# Designing a minibinder against tRNA 2-thiouridine synthesizing protein E

The target is tRNA 2-thiouridine synthesizing protein E from *Paucidesulfovibrio*.

Target sequence: MATVEFNGKSFEVDEDGFLQSFDGWNPDWVEYVKEQEGIAEITDDHQKVIEFLQDYYKKNGIAPMVRILSKVTGFKLKQIYELFPSGPGKGACKMAGLPKPTGCV

Starting binder sequence: NRKLKVERVMFELDFMFINYDMEFFKKSSDKEIIKIIKHFFGLDDEEATEVFKEFFGFDPDYVRDLLNQ

Predicted structure:
């Protein structure tokens, strides 16, 4: 367990840099991950993905499958990599404040 | 059954892209991605076309053209 300090706020993260709990998310987390990913600007397209991921997680308790993310947002997988250099999981889900998926590794 | 195989492959791809670093996808052309995934899952051309149509949103004629190159 580690703590990230950014913009006067503290975030509890796991070994891979994901928030321990979605409850710890606020908009400053987006700015922190943006800087870690080397993203120049958070655009409306980024926000569309983040909002979908958060809404889906709030309803279902898990991250959506990539196919669902792509279909609902209208972004093909290559476009998601353009928005989030580390991809839909380590990039987009992390920025959205979702905890690291546990059922996959 | 071919339908079940395609659905299983798409479920596996969903899982892989959300949970793993898929570096080859980021670094590879569409043609290379199609060939890699086809080989990895042991798909024939029809199965690969269906997977790339349904999972990746590719035009099936585009996929067929790339497979024939």
């Amino acid at each position: 367990m580690a703590t990230v300090e950014f913009n006067g706020k503290s975030f509890e993260v796991d070994e891979d840099g994901f928030l321990q709990s979605f409850d710890g998310w606020n908009p400053d987390w987006v700015e922190y991950v943006k800087e870690q990913e080397g993203i120049a600007e958070i655009t409306d397209d980024h926000q569309k993905v983040i909002e979908f991921l958060q809404d889906y997680y709030k309803k279902n308790g898990i991250a959506p499958m990539v196919r669902i993310l792509s279909k609902v947002t209208g972004f093909k997988l290559k476009q998601i990599y353009e928005l989030f250099p580390s991809g839909p999981g380590k990039g987009a889900c992390k920025m959205a404040g979702l905890p690291k998926p546990t059922g996959c590794v | 059954n071919r339908k079940l195989k395609v659905e299983r492959v798409m479920f596996e791809l969903d899982f892989m892209f959300i949970n793993y670093d898929m570096e080859f996808f980021k670094k590879s052309s569409d043609k290379e991605i199609i060939k890699i995934i086809k080989h990895f899952f042991g798909l024939d051309d029809e199965e690969a076309t269906e997977v790339f149509k349904e999972f990746f949103g590719f035009d099936p004629d585009y996929v067929r053209d790339l497979l024939n190159q």

All structures and outcomes described here come from computational assessment of the interface, and none has been measured in the laboratory.

## The first helix, facing target Met65 and Arg67

Trial 1 puts leucine in place of Met10, in the binder's first helix. The variant ranks about level with the starting design, which remains the incumbent, the best design so far and the basis for the next trial. Methionine rests against target Arg67, and leucine does the same. Arginine has a hydrocarbon stem beneath its charged tip, and either nonpolar side chain appears to be an adequate neighbor for it.

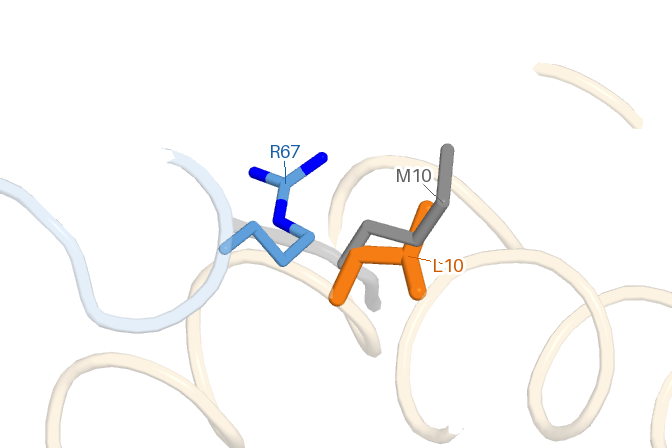
Leucine (orange) in place of binder Met10 (gray), with target Arg67 in blue. These views use one predicted model apiece and draw its polar contacts as dashes; a bond that most other predictions lack is treated as absent in the text.

Trial 2 puts asparagine in place of Phe11, the next residue along the helix. Predicted affinity is essentially unchanged, and the incumbent stays. Phenylalanine's contact with target Met65 gives way to a hydrogen bond from asparagine to target Arg67, while binder Asp21 gains a salt bridge with target Lys90. The new polar interactions may roughly offset the lost nonpolar one.

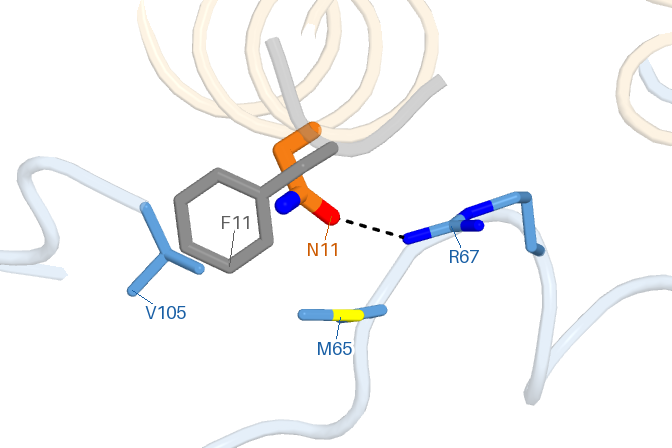
Asparagine in place of binder Phe11, with target Met65, Arg67 and Val105.

## The helical face, from target Met65 to Tyr81

In trial 3, phenylalanine in place of Ser28, in the loop after the binder's second helix, scores far below the incumbent and is dropped. Ser28 makes a hydrogen bond through its backbone to target Lys78. The variant cannot be placed reliably on the target, so its contacts are unknown. Phenylalanine has the same backbone groups, but its bulk may disturb the loop shape that presents them.

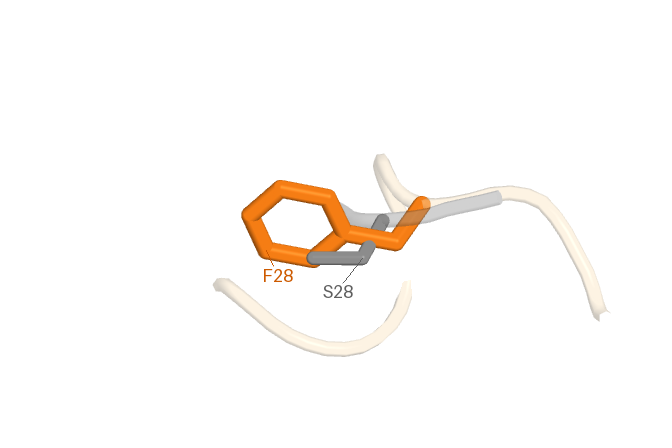
Phenylalanine in place of binder Ser28, with no target residue near enough to be drawn.

Trial 4 combines lysine in place of Met10, leucine in place of Phe15, leucine in place of Phe25 and tyrosine in place of Phe55. The set is computed to be strongly unfavorable and is not kept. In the incumbent's first helix, Met10 meets target Arg67 and Phe15 covers target Gly103 and Cys104. Phe25, in the second helix, lies against target Leu77, Lys78 and Tyr81, and Phe55, in the fourth, against target Val66 and Arg67. With all these sites altered and no dependable model of the new complex, this trial cannot assign the loss to any one substitution.

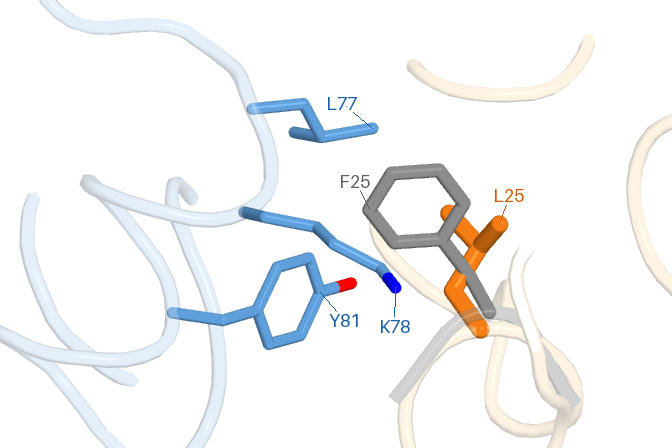
Leucine in place of binder Phe25, one of this trial's substitutions, with target Leu77, Lys78 and Tyr81.

Trial 5 puts histidine in place of Asp30, in the binder's third helix. Predicted affinity decreases sharply, so aspartate stays. Asp30 only grazes target Lys78, and the variant's position on the target is uncertain, so the contacts do not explain a loss this large. The negative charge may matter near that lysine, or aspartate may stabilize the start of its own helix.

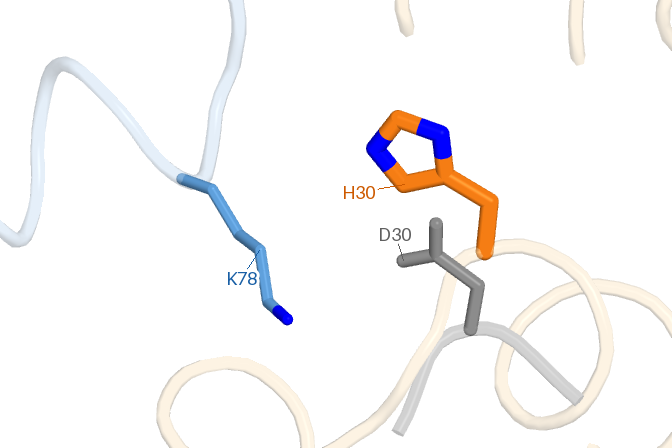
Histidine in place of binder Asp30, with target Lys78.

Trial 6, with valine in place of Phe11 in the first helix, is computed to be neutral and leaves the incumbent as it is. The smaller side chain gives up the contact with target Met65 and only brushes target Arg67. Since phenylalanine, asparagine and valine all rank alike here, the ring probably contributes little.

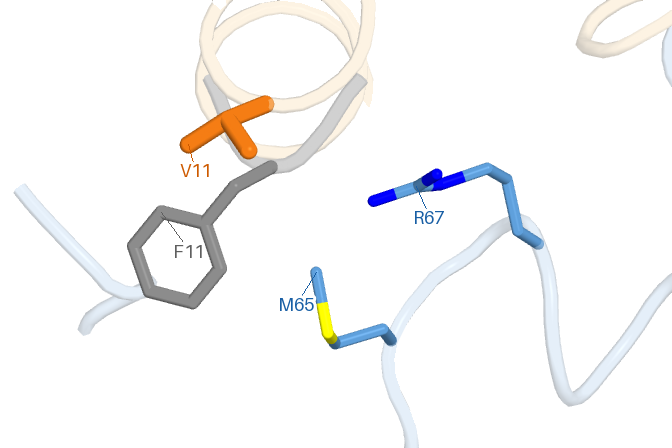
Valine in place of binder Phe11, with target Met65 and Arg67.

Trial 7 puts tyrosine in place of Asp14, a turn farther along the first helix. It ranks far worse and is discarded. Aspartate sits against target Met65 and forms a hydrogen bond with the backbone of target Val66, whereas the tyrosine variant yields no trustworthy binding arrangement. Bonding to a backbone requires a close, well-aligned approach, which a large ring is unlikely to reproduce from the site of a short carboxylate.

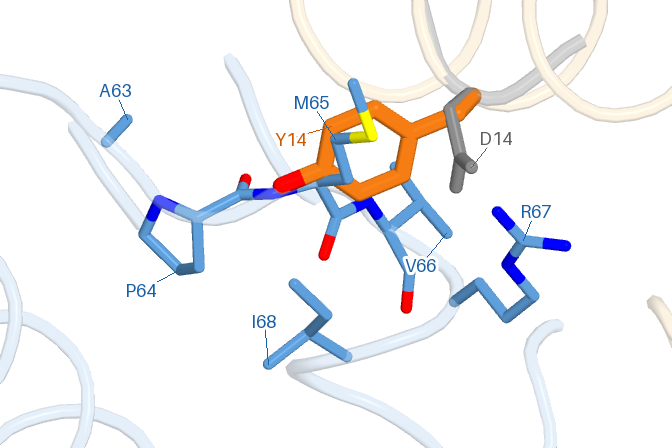
Tyrosine in place of binder Asp14, overlaid on the incumbent's pose, with target residues including Met65, Val66 and Arg67.

## The patches around target Leu77 and Val66

Trial 8 tests leucine in place of Phe25 alone. This second-helix substitution is computed to be strongly unfavorable, and phenylalanine is retained. The ring spans target Leu77, Lys78 and Tyr81, but with leucine the binder has no well-defined placement. Leucine is also hydrophobic, so the ring's size and flat face probably matter. This substitution could by itself account for the outcome of trial 4, although that does not show the others there to be harmless.

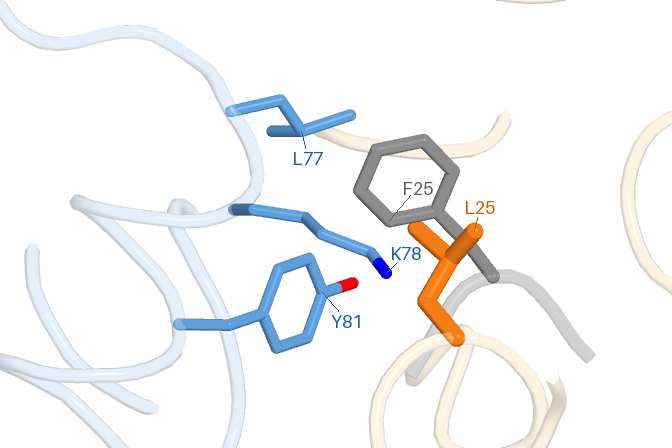
Leucine in place of binder Phe25, with target Leu77, Lys78 and Tyr81.

With tyrosine in place of Phe56, in the binder's fourth helix, trial 9 scores far below the incumbent and is set aside. Phe56 contacts target Leu77, while the variant's complex is too uncertain to interpret. Tyrosine adds only a hydroxyl group, which suggests that the site has either no room for it or no hydrogen-bond partner to repay its removal from water.

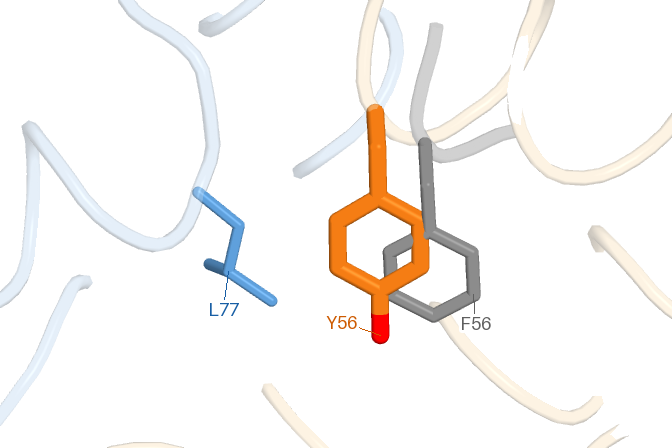
Tyrosine in place of binder Phe56, with target Leu77.

Trial 10 combines lysine in place of Asp14, valine in place of Ile18, glutamate in place of Ile33 and glutamate in place of Gly57. Predicted affinity decreases greatly, and none is carried forward. In the incumbent's first helix, Asp14 bonds to the target backbone and Ile18 touches target Val66 and Pro88. Ile33, in the third helix, and Gly57, in a loop, make only glancing contact with target Lys78 and Lys76, respectively. No reliable complex emerges for the variant. Reversing the charge at position 14 is a plausible cause, but its effect is not isolated.

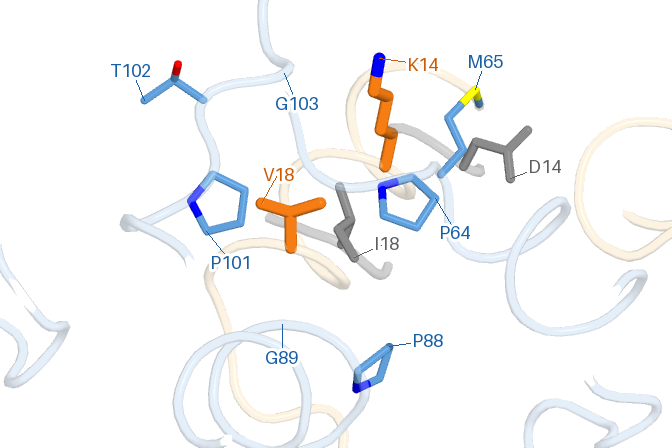
Valine in place of binder Ile18 and lysine in place of binder Asp14, with target residues including Met65, Pro88 and Pro101.

Trial 11 puts leucine in place of Phe17, in the first helix. The variant ranks far worse, so the incumbent stands. Phe17 lies against target Leu77 and Tyr81, and without it the modelling settles on no convincing complex. Binder Phe17, Phe25 and Phe56 all converge on target Leu77, and their sensitivity to conservative substitutions suggests a closely fitted hydrophobic core.

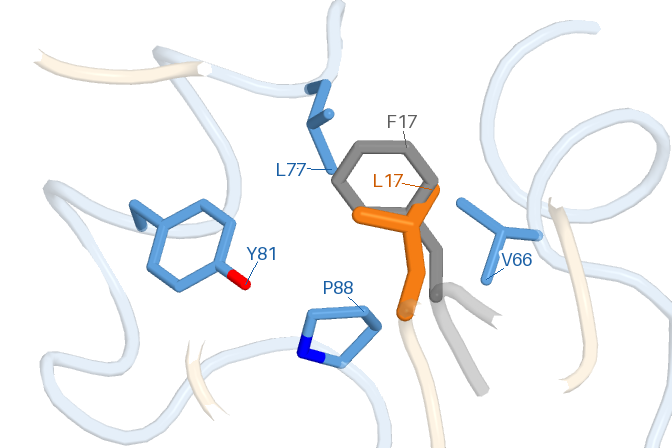
Leucine in place of binder Phe17, with target Val66, Leu77, Tyr81 and Pro88.

Trial 12 puts methionine in place of Ile18, also in the first helix. Predicted affinity increases, and this variant becomes the incumbent. Methionine keeps isoleucine's contacts with target Val66 and Pro88 and adds target Cys93 and Pro101. Isoleucine branches close to the backbone, whereas methionine is longer and more flexible, which probably lets it reach farther across this nonpolar patch.

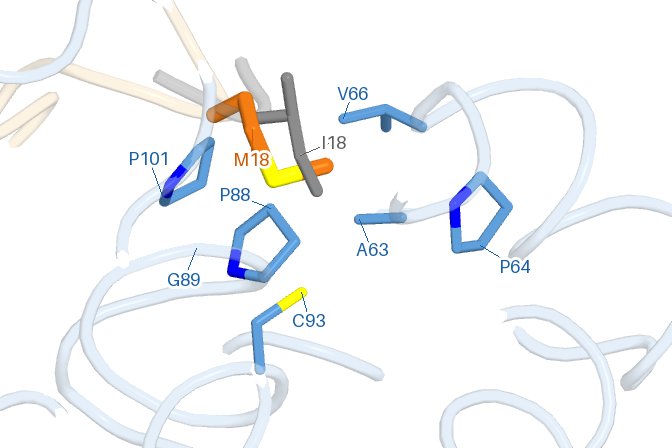
Methionine in place of binder Ile18, with target residues including Val66, Pro88, Cys93 and Pro101.

## The target's basic residues and the loop around Pro101

In trial 13, glutamate in place of Phe58, in the loop after the binder's fourth helix, scores above the incumbent and is carried forward with Met18. Phenylalanine has no consistent partner on the target, but glutamate forms a salt bridge with target Lys76. Binder Met18 loses its contact with target Cys93 in this model, a cost that the new charge pairing appears to outweigh.

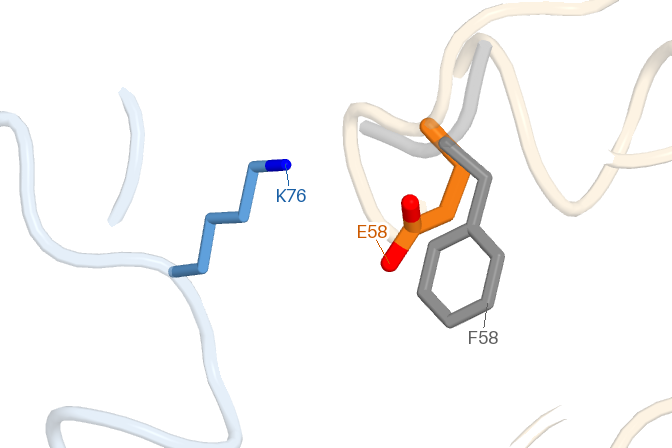
Glutamate in place of binder Phe58, with target Lys76.

Trial 14 puts methionine in place of Phe55, in the fourth helix. The substitution is computed to be unfavorable and is not adopted. Phenylalanine lies against both target Val66 and Arg67, while methionine keeps only the valine contact. An aromatic ring offers arginine a broad surface, which a slender chain probably cannot match.

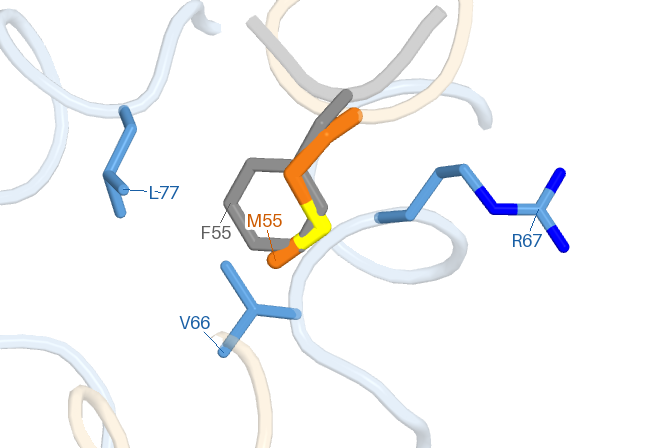
Methionine in place of binder Phe55, with target Val66, Arg67 and Leu77.

Trial 15, with tyrosine in place of Phe15 in the first helix, scores about the same as the incumbent, which is retained. In that design Phe15 touches target Cys104, and tyrosine touches target Gly103 instead. Elsewhere, binder Phe11 regains contact with target Met65, and binder Met18 loses one with target Gly89. The contacts seem to shift without net benefit.

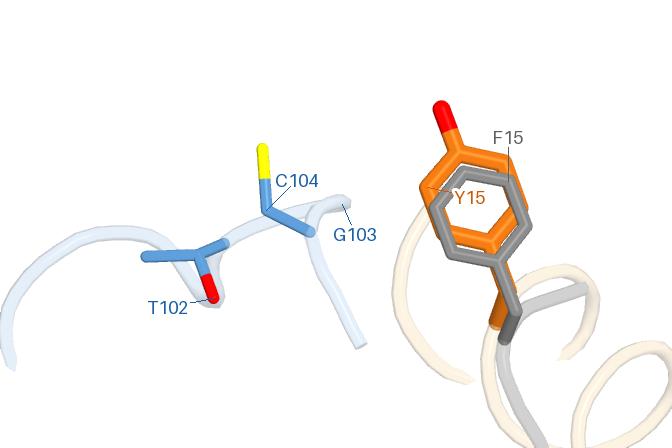
Tyrosine in place of binder Phe15, with target Thr102, Gly103 and Cys104.

Trial 16 combines asparagine in place of Phe11, tyrosine in place of Phe15, glycine in place of Asp21 and methionine in place of Gly57. The variant ranks better, and all four substitutions enter the incumbent. In the binder's first helix, Asn11 forms a hydrogen bond with target Arg67, where Phe11 has no steady contact, and Tyr15 covers target Gly103 as well as Cys104. In the binder's loops, Asp21 only skims target Lys90, whereas Gly21 makes a backbone hydrogen bond to target Tyr81. Gly57 scarcely reaches target Lys76, whereas Met57 lies along target Ser70, Lys71 and Lys76.

Unchanged binder residues respond too. Asp14 now rests against target Arg67, forming a salt bridge with it and a hydrogen bond to its backbone, while Met18 loses target Pro88 and Gly89. Asn11 and Tyr15 are each neutral in their separate trials, so the gain may come from the loop substitutions or from the combination, and no single one can be credited.

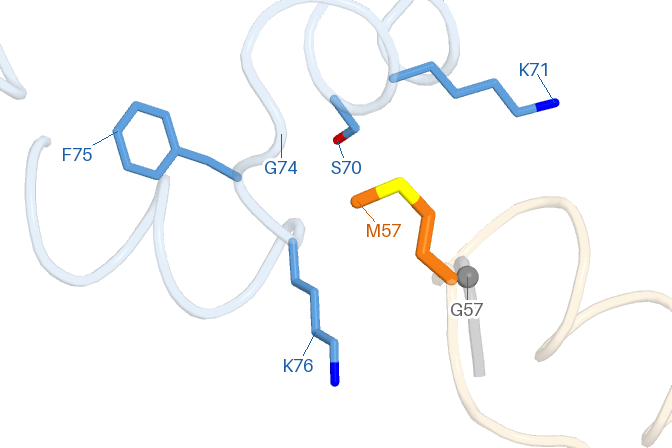
Methionine in place of binder Gly57, with target residues including Ser70, Lys71 and Lys76.

Trial 17 puts valine in place of Met18, in the first helix. Predicted affinity decreases, and methionine stays. In the incumbent it reaches target Val66, Cys93 and Pro101, and valine keeps all but the cysteine. Methionine thus ranks above both isoleucine and valine, consistent with a site that prefers a long, unbranched side chain.

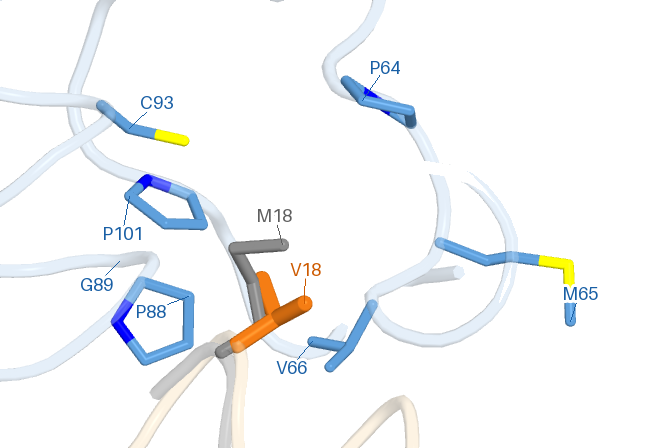
Valine in place of binder Met18, with target residues including Val66, Cys93 and Pro101.

## The whole interface

The best design overall is that of trial 16, which carries Asn11, Tyr15, Met18, Gly21, Met57 and Glu58. It ranks far better than the starting design, and its interface is predicted with confidence.

Final binder sequence: NRKLKVERVMNELDYMFMNYGMEFFKKSSDKEIIKIIKHFFGLDDEEATEVFKEFFMEDPDYVRDLLNQ

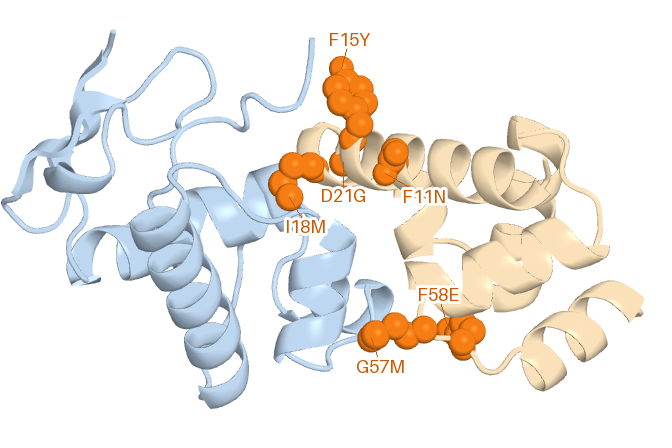
The final complex, with the target in pale blue, the binder in pale orange and side chains that differ from the start as orange spheres.

The predictions favor a binder with an aromatic core: Phe17, Phe25 and Phe56 around target Leu77, and Phe55 against target Val66 and Arg67. Beside this core, they favor a long, flexible, nonpolar side chain at binder position 18 and a short acidic one at position 14, where aspartate engages both the target backbone and target Arg67. Binder Ser28 and Asp30 are best retained, although only one alternative to each is tested.

Around the core, the modelled interface matches the target's positive charges with acidic side chains. Binder Glu58, paired with target Lys76, is supported by its own trial. Binder Glu7 and Glu54 pair with target Arg67 and Lys71, respectively, but are untested. Binder Asn11, Tyr15, Gly21 and Met57 are favored as a group, and positions 10, 11 and 15 tolerate the single substitutions tried.

The predictions argue against replacing the binder's core rings with aliphatic side chains, adding a hydroxyl at position 56, shortening the side chain at 18, or placing a bulky ring at 14 or 28.